Researcher: An arginine on a helix marks this site on a CBS domain-containing protein from Halobacteria. The binder is a nanobody.

The target sequence is MMDIFVARLMSSDVRTVSPDTLVENAAQIMLEHDIGSVVVVDEENQLVGILTTTDFVKIVAEQKPKDQTPVSKYMSTNCITASAQDSIEDVAHSMIEHGFHHMPVVNDEEGVIGMITTTDLTAYLSDSSSVSISN

The starting nanobody is QVQLQESGGGLVQAGGSLRLSCAASGYTGIFYEMGWYRQAPGKEREFVAAITSSGVPVYADSVKGRFTISRDNAKNTVYLQMNSLKPEDTAVYYCAAYRDKRLTPDYWGQGTQVTVSS

A model of the two together, with the target as the first chain:
Amino acid sequence: MMDIFVARLMSSDVRTVSPDTLVENAAQIMLEHDIGSVVVVDEENQLVGILTTTDFVKIVAEQKPKDQTPVSKYMSTNCITASAQDSIEDVAHSMIEHGFHHMPVVNDEEGVIGMITTTDLTAYLSDSSSVSISN
Amino acid sequence: QVQLQESGGGLVQAGGSLRLSCAASGYTGIFYEMGWYRQAPGKEREFVAAITSSGVPVYADSVKGRFTISRDNAKNTVYLQMNSLKPEDTAVYYCAAYRDKRLTPDYWGQGTQVTVSS
């Protein structure tokens, strides 16, 4: 009986920003690292929110001074998180249920310790296991 | 060329402790994940514990709270502190290492016997 844990598939080099970070700087980080989200943390590395590419559609549609708008204004604060000990099956179900593609990985002592994404789950499915093409 | 060498196995009384070590040679990087599996006679090999290069541990339910995994990245070495040992912990313990996010280990050790007597 083999359990695959979040710890194996998560990215430990998660990109974080503060709530005061400007959305243009967050966008630059996302472009530079080719990532779809950044995690917003406080000074103790505790999760405050997440900002995703979808949020930038709203930022552009509503306005405006992206060089004056902090991420805290547009970030999602009702985040669904994972633990390193969680199974990837449970994480996948949670992503489907809530429509999320990115889940911060947290623990009580350290705060944000990583990120798990649908891309991480896809990489797992492609490793030496059978890969189903849309049948 | 890459070799994993386990040590620290042996015979111990129930309730006792052992510390397993596994040192890697022939690999110049830091393994993404190192861990321990075990196999009792007539049973399938089962996961025990693993730890990522950033120090995030995970454990099988049967050992959680009794076993502690740790690693020294500079030595490419993983340790398993086994406390409160039970006869059902009797098995060959195998070290395993992953170069990256893979379904199965890239390298296995030869195994070290742990025997827990009542």

How do they meet?

Modeller: Every structure and outcome here is computed, with no experiment behind it. Numbering runs sequentially along each chain, without an antibody scheme.

That arginine is target R8. It forms a salt bridge with binder E33 and hydrogen bonds with binder Y32, Y98 and the L103 backbone. In CDR2, T52 rests on target A7, V56 on target M10 and I113, and V58 on target F5 and Q85. In CDR3, K101 meets target L9, and L103 lies against target I4 and Y124.

Researcher: In which direction does mutating the binder with V56→W + V58→Q push binding?

Modeller: Sharply downward, in the prediction. Both valines cover largely nonpolar target surface, and the variant has no reliable placement. Tryptophan may be too bulky or glutamine too polar, but the pair doesn't separate those possibilities.

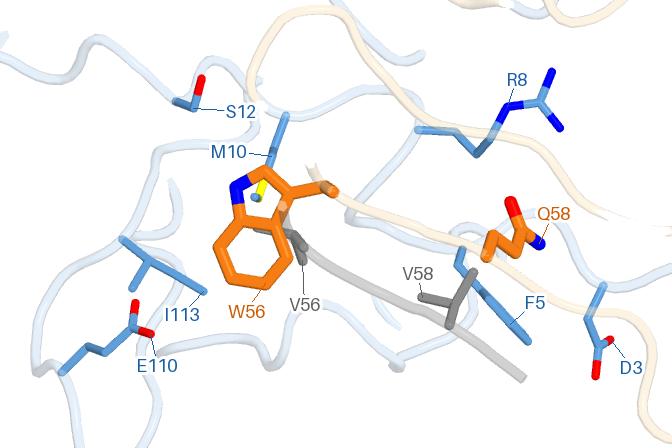
V56→W + V58→Q near target F5, M10 and I113, with old side chains gray, new ones orange and target residues blue. The close-ups each come from a single predicted structure, whose polar contacts are dashed; only those that persist from model to model count as bonds in the text.

Researcher: Does Y59→V + K101→L strengthen the binder's hold?

Modeller: No, predicted binding gets much weaker, with no convincing complex. Binder Y59 bonds to target Q85 through its backbone, which valine could also do in principle. Binder K101 hydrogen-bonds to the target L9 backbone, so losing its amine may matter, though either mutation could be responsible.

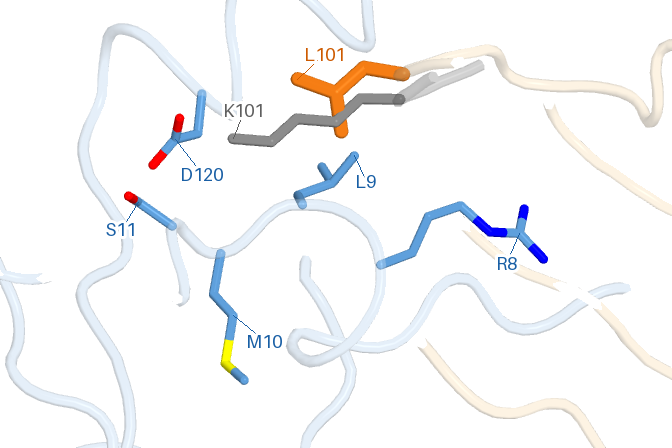
K101→L laid onto the earlier design's pose, near target L9, S11 and D120.

Researcher: If Y32→R + V56→F were the only difference from the current lead, would binding remain the same?

Modeller: No, it is expected to fall steeply. Binder Y32 normally leans on target R8, and this variant finds no dependable fit. A second large aromatic at binder position 56 accompanies a loss, which suggests crowding but leaves the arginine's effect unknown.

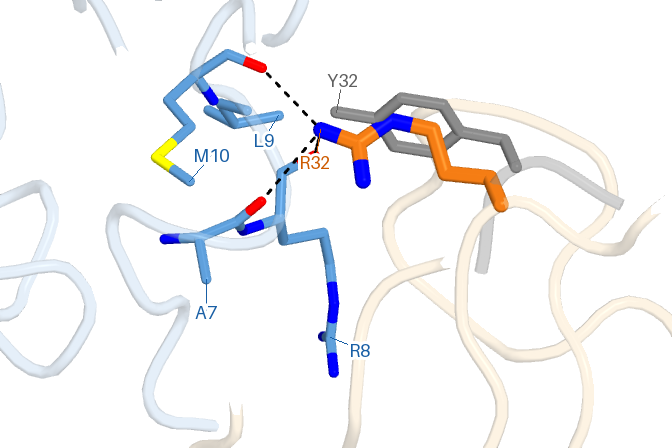
Y32→R beside target A7, R8 and M10.

Researcher: Is R102→V + L103→Q better, worse or the same?

Modeller: Worse, as modelled, and its placement is uncertain. Binder R102 only grazes target R8, whereas L103 covers target I4 and Y124. A polar amide plausibly suits that hydrophobic patch less well, although the valine may contribute.

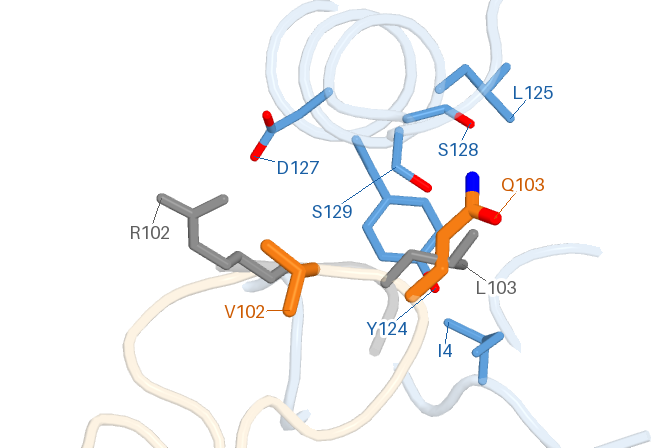
R102→V + L103→Q near target I4, Y124 and D127.

Researcher: In your opinion, does K101→Y move affinity up or down?

Modeller: Far down, by the prediction, with no trustworthy pose. This single mutation shows that binder position 101 matters. A rigid ring probably cannot replace the flexible, positive side chain that reaches the target L9 backbone.

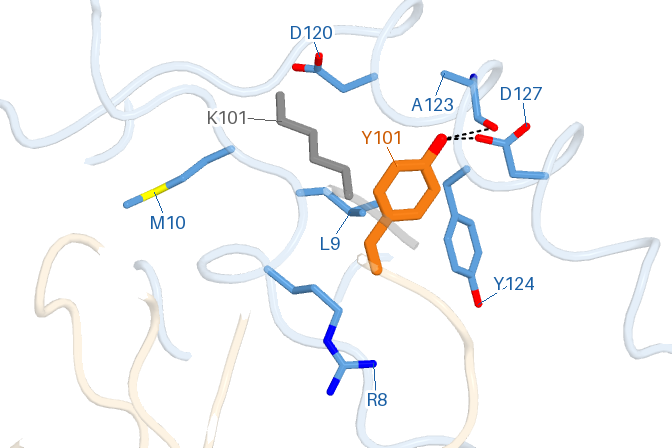
K101→Y near target L9, D120 and Y124.

Researcher: Y32→L would impair recognition of the target. True?

Modeller: Not true; predicted recognition stays about steady. Leucine gives up the tyrosine's packing and hydrogen bond with target R8 and makes no lasting contact, so those interactions seem dispensable. The starting design remains the current lead.

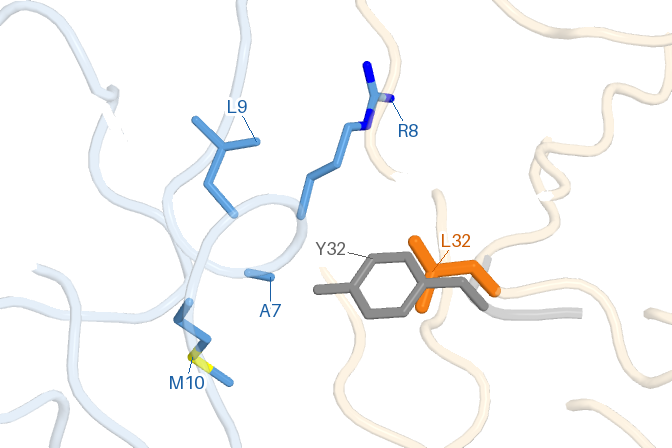
Y32→L beside target A7, R8 and M10.

Researcher: Which way does T52→I + K101→R push binding?

Modeller: Upward, in the prediction, and both mutations carry forward. Binder I52 still rests on target A7. Binder R101 keeps the contacts with target L9, extends across target M10 and S11, and forms a salt bridge with target D120. Arginine's reach is a plausible explanation, though it isn't isolated.

Elsewhere, binder Y37 gains a hydrogen bond to target R8 while binder L103 loses one, and binder Y32 shifts its bond to the target A7 backbone.

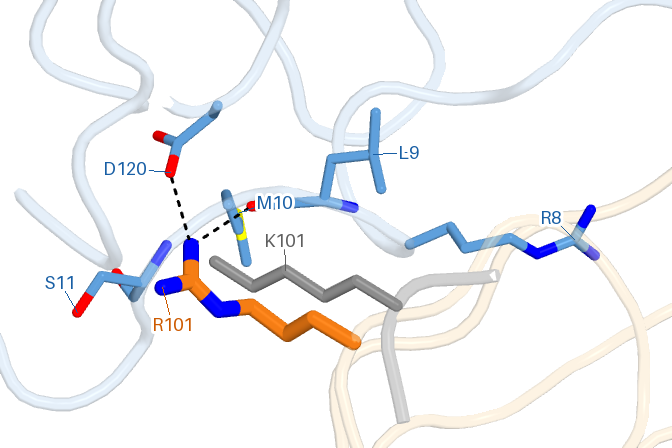
K101→R near target L9, M10, S11 and D120.

Researcher: Does V58→T + T104→Y tighten the hold?

Modeller: Yes, modelled binding strengthens, making this the current lead. Threonine, shaped much like valine, stays against target F5 and Q85 but lets go of target A84. Binder Y104 just brushes target S130, and binder L103 regains its backbone bond to target R8. These small shifts don't reveal which mutation helps.

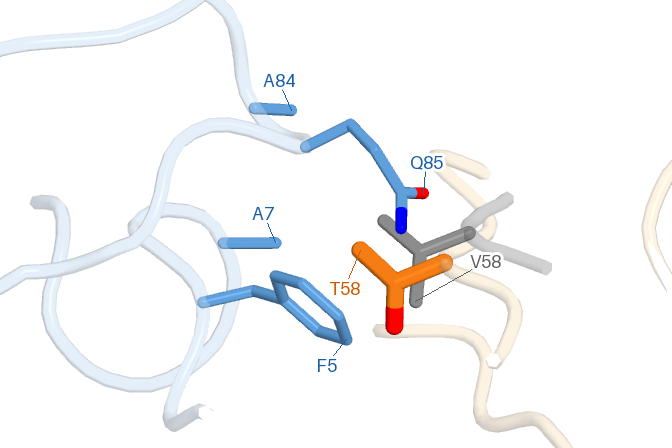
V58→T near target F5, A84 and Q85.

Researcher: With I52→W + L103→K as the only difference, would binding stay the same?

Modeller: No, it is predicted to drop greatly, leaving no credible bound arrangement. Tryptophan may crowd target A7, and lysine brings a charge where leucine covers target I4 and Y124. Either could disrupt the fit.

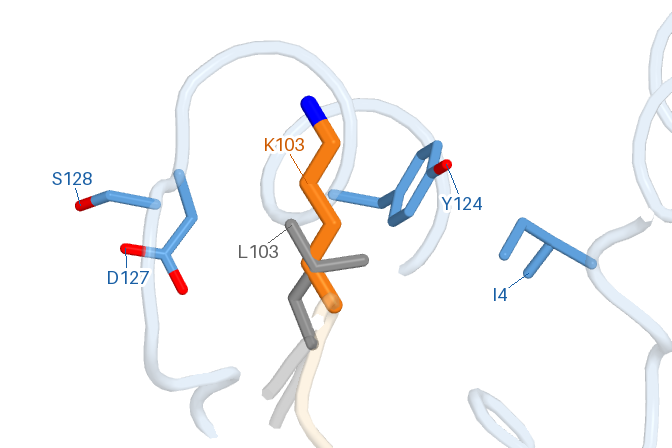
L103→K near target I4, Y124 and D127.

Researcher: Is T58→V + Y98→Q better than the current lead, worse or the same?

Modeller: Much worse, as computed. Binder V58 restores contacts seen in an earlier lead. Binder Q98 hardly reaches target R8, where tyrosine both packs and hydrogen-bonds. That points toward the glutamine, though the reversion may also cost something.

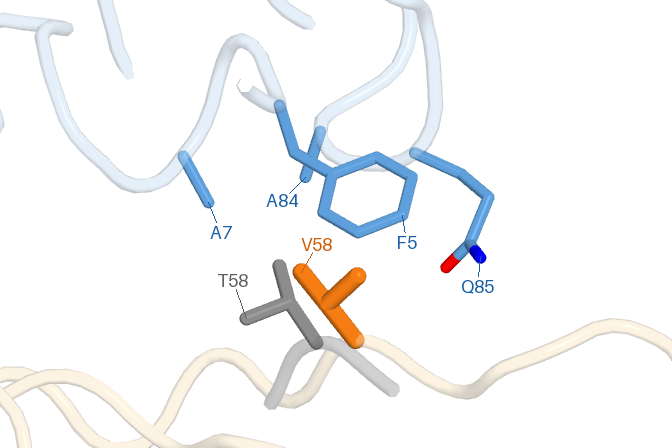
T58→V near target F5, A84 and Q85.

Researcher: Do you expect Y98→L to move affinity up or down?

Modeller: Up, by the prediction, and it becomes the current lead. Leucine lies against target R8 without the tyrosine's hydrogen bond, and binder Y37 picks up target M2. Arginine offers a hydrocarbon stem and a flat face as well as a charge, and packing against it appears to matter more here than hydrogen bonding.

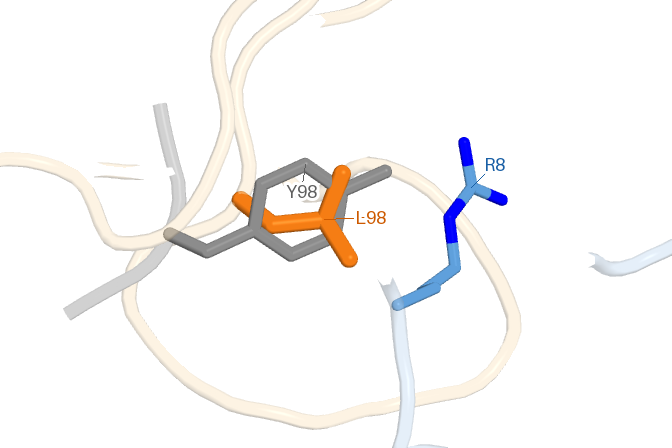
Y98→L beside target R8.

Researcher: R101→K + Y104→R would impair recognition. True?

Modeller: True, predicted recognition suffers. Lysine keeps the bond to the target L9 backbone and the salt bridge with target D120, but trades packing on target M10 and S11 for a hydrogen bond to the latter. Binder position 104 makes only glancing contact either way. Arginine's broader surface at 101 may count beyond its charge, though the effects aren't separated.

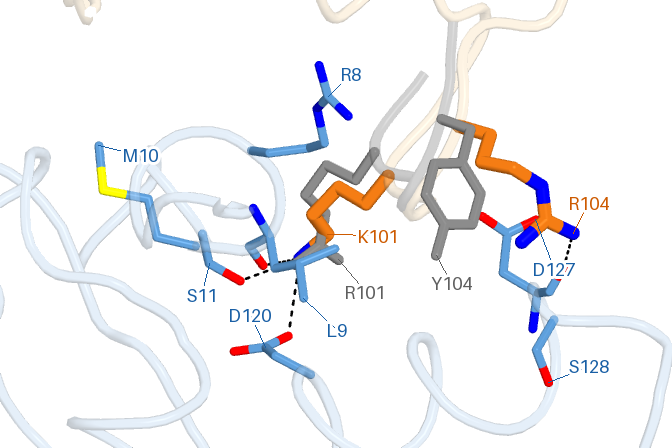
R101→K + Y104→R near target L9, S11, D120 and D127.

Researcher: In which direction does Y32→R + L98→F take binding?

Modeller: Upward, as modelled, and both join the current lead. Binder R32 hydrogen-bonds to the backbone of target A7, R8 and M10, where tyrosine bonds only to A7 and M10. Arginine's several donors suit a run of backbone carbonyls. Binder F98 maintains nonpolar packing on target R8, and binder Y104 takes over from Y37 against target M2.

Neither mutation earns sole credit, but the earlier loss with Y32→R + V56→F now looks more likely to reflect position 56 or the different background.

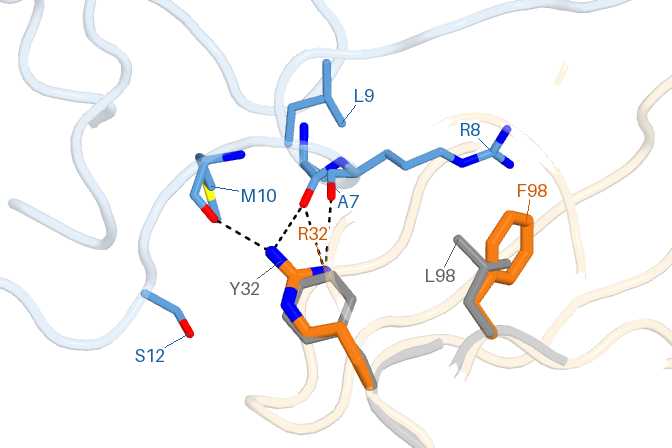
Y32→R + L98→F around target A7, R8 and M10.

Researcher: Does I52→S + T58→S strengthen the hold?

Modeller: No, expected binding is far weaker, and no clear pose emerges. Binder I52 by now only skims target A7, M10 and S12, while binder T58 rests on target F5 and Q85. Two serines may leave too little surface to fill this region.

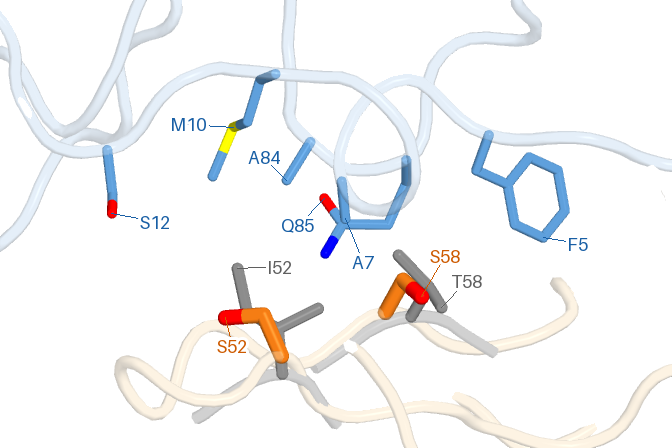
I52→S + T58→S near target F5, A7, M10 and Q85.

Researcher: If only R32→Y + R101→K changed, would binding hold steady?

Modeller: No, it is predicted to decrease sharply. Tyrosine loses the bond to the target M10 backbone. Lysine bonds there instead, but gives up the arginine's packing, its bond to target L9 and its salt bridge with target D120. The arginines seem valuable together, in unknown proportions.

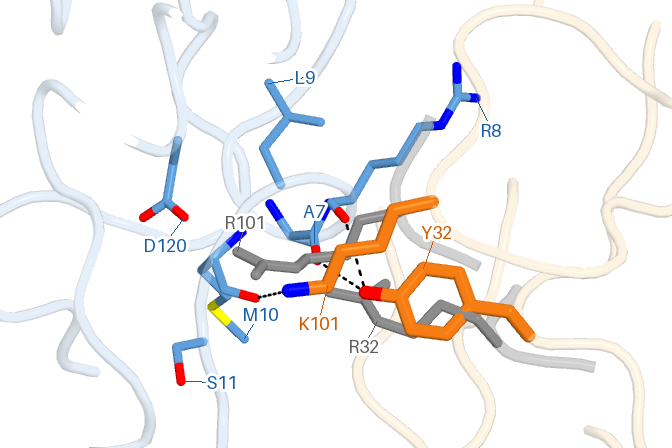
R32→Y + R101→K near target A7, R8, L9, M10 and D120.

Researcher: Is R32→E + D106→Y better, worse or the same?

Modeller: Far worse in the prediction, without a settled placement. Glutamate cannot donate the hydrogen bonds that binder R32 offers the target backbone, and its charge may be unwelcome near carbonyls. Binder D106 has no stable target contact, but replacing it could affect the loop.

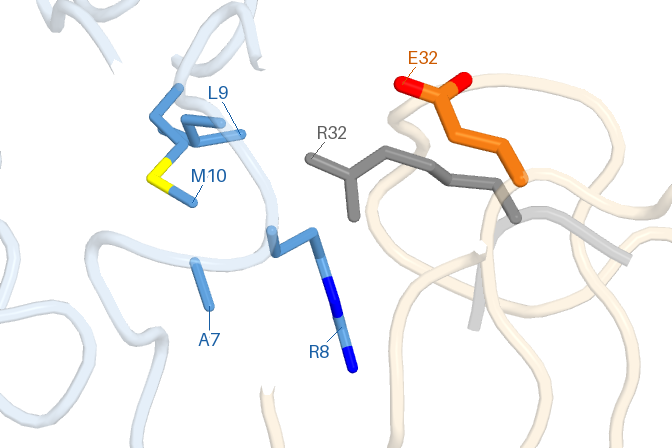
R32→E beside target A7, R8 and M10.

Researcher: What is your view on Y104→L: affinity up or down?

Modeller: Neither, it seems, from the prediction. Leucine touches target S130 in place of the tyrosine's contacts with target M2 and V131, and binder L103 picks up the latter. The exchange looks roughly even, so the current lead keeps tyrosine.

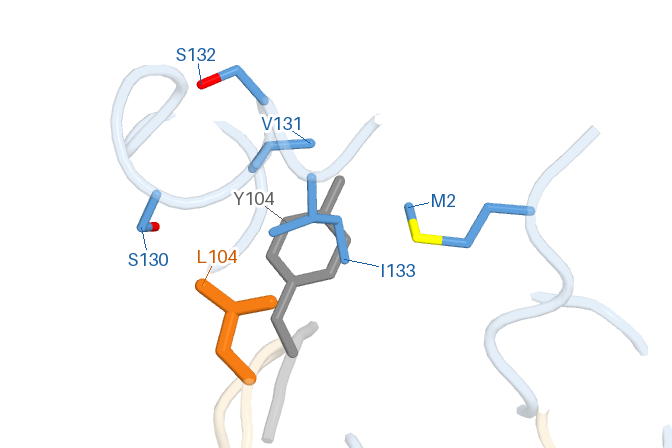
Y104→L near target M2, S130 and V131.

Researcher: Which design comes out best overall?

Modeller: The one carrying Y32→R + T52→I + V58→T + Y98→F + K101→R + T104→Y. It is predicted to bind far better than the start, with a confidently modelled interface.

Its sequence is QVQLQESGGGLVQAGGSLRLSCAASGYTGIFREMGWYRQAPGKEREFVAAIISSGVPTYADSVKGRFTISRDNAKNTVYLQMNSLKPEDTAVYYCAAFRDRRLYPDYWGQGTQVTVSS

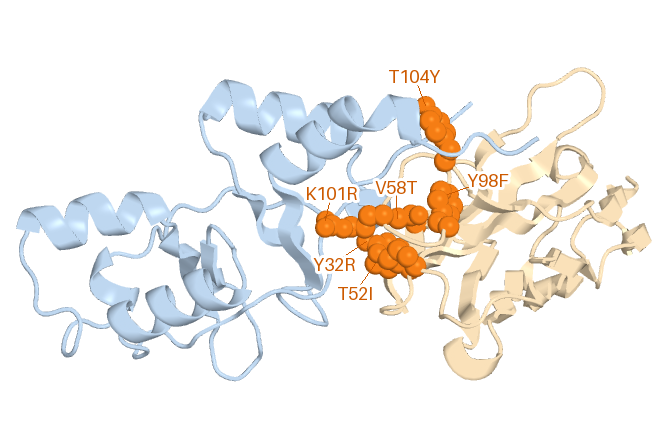
The whole final complex, with the target pale blue, the binder pale orange and side chains that differ from the start as orange spheres.

Researcher: What does this target want from a binder?

Modeller: The predictions favor surrounding target R8 with a salt bridge from binder E33, hydrogen bonds from binder Y37 and the L103 backbone, and a nonpolar leucine or phenylalanine at binder position 98. They also favor binder arginines at 32 and 101, which bond to the nearby target backbone, with 101 also reaching target D120.

Around that center, they favor moderately sized, branched binder side chains: isoleucine at 52, valine at 56 against target M10 and I113, threonine at 58 joining F47 on target F5, and leucine at 103 against target I4 and Y124. Binder position 104 accepts tyrosine or leucine.

The clearest thing to avoid in the binder is tyrosine at 101. The predictions also discourage large aromatics at 52 or 56, serines at 52 and 58 together, glutamine at 98, glutamate at 32, and polar or charged side chains at 103, though those warnings all rest on paired mutations.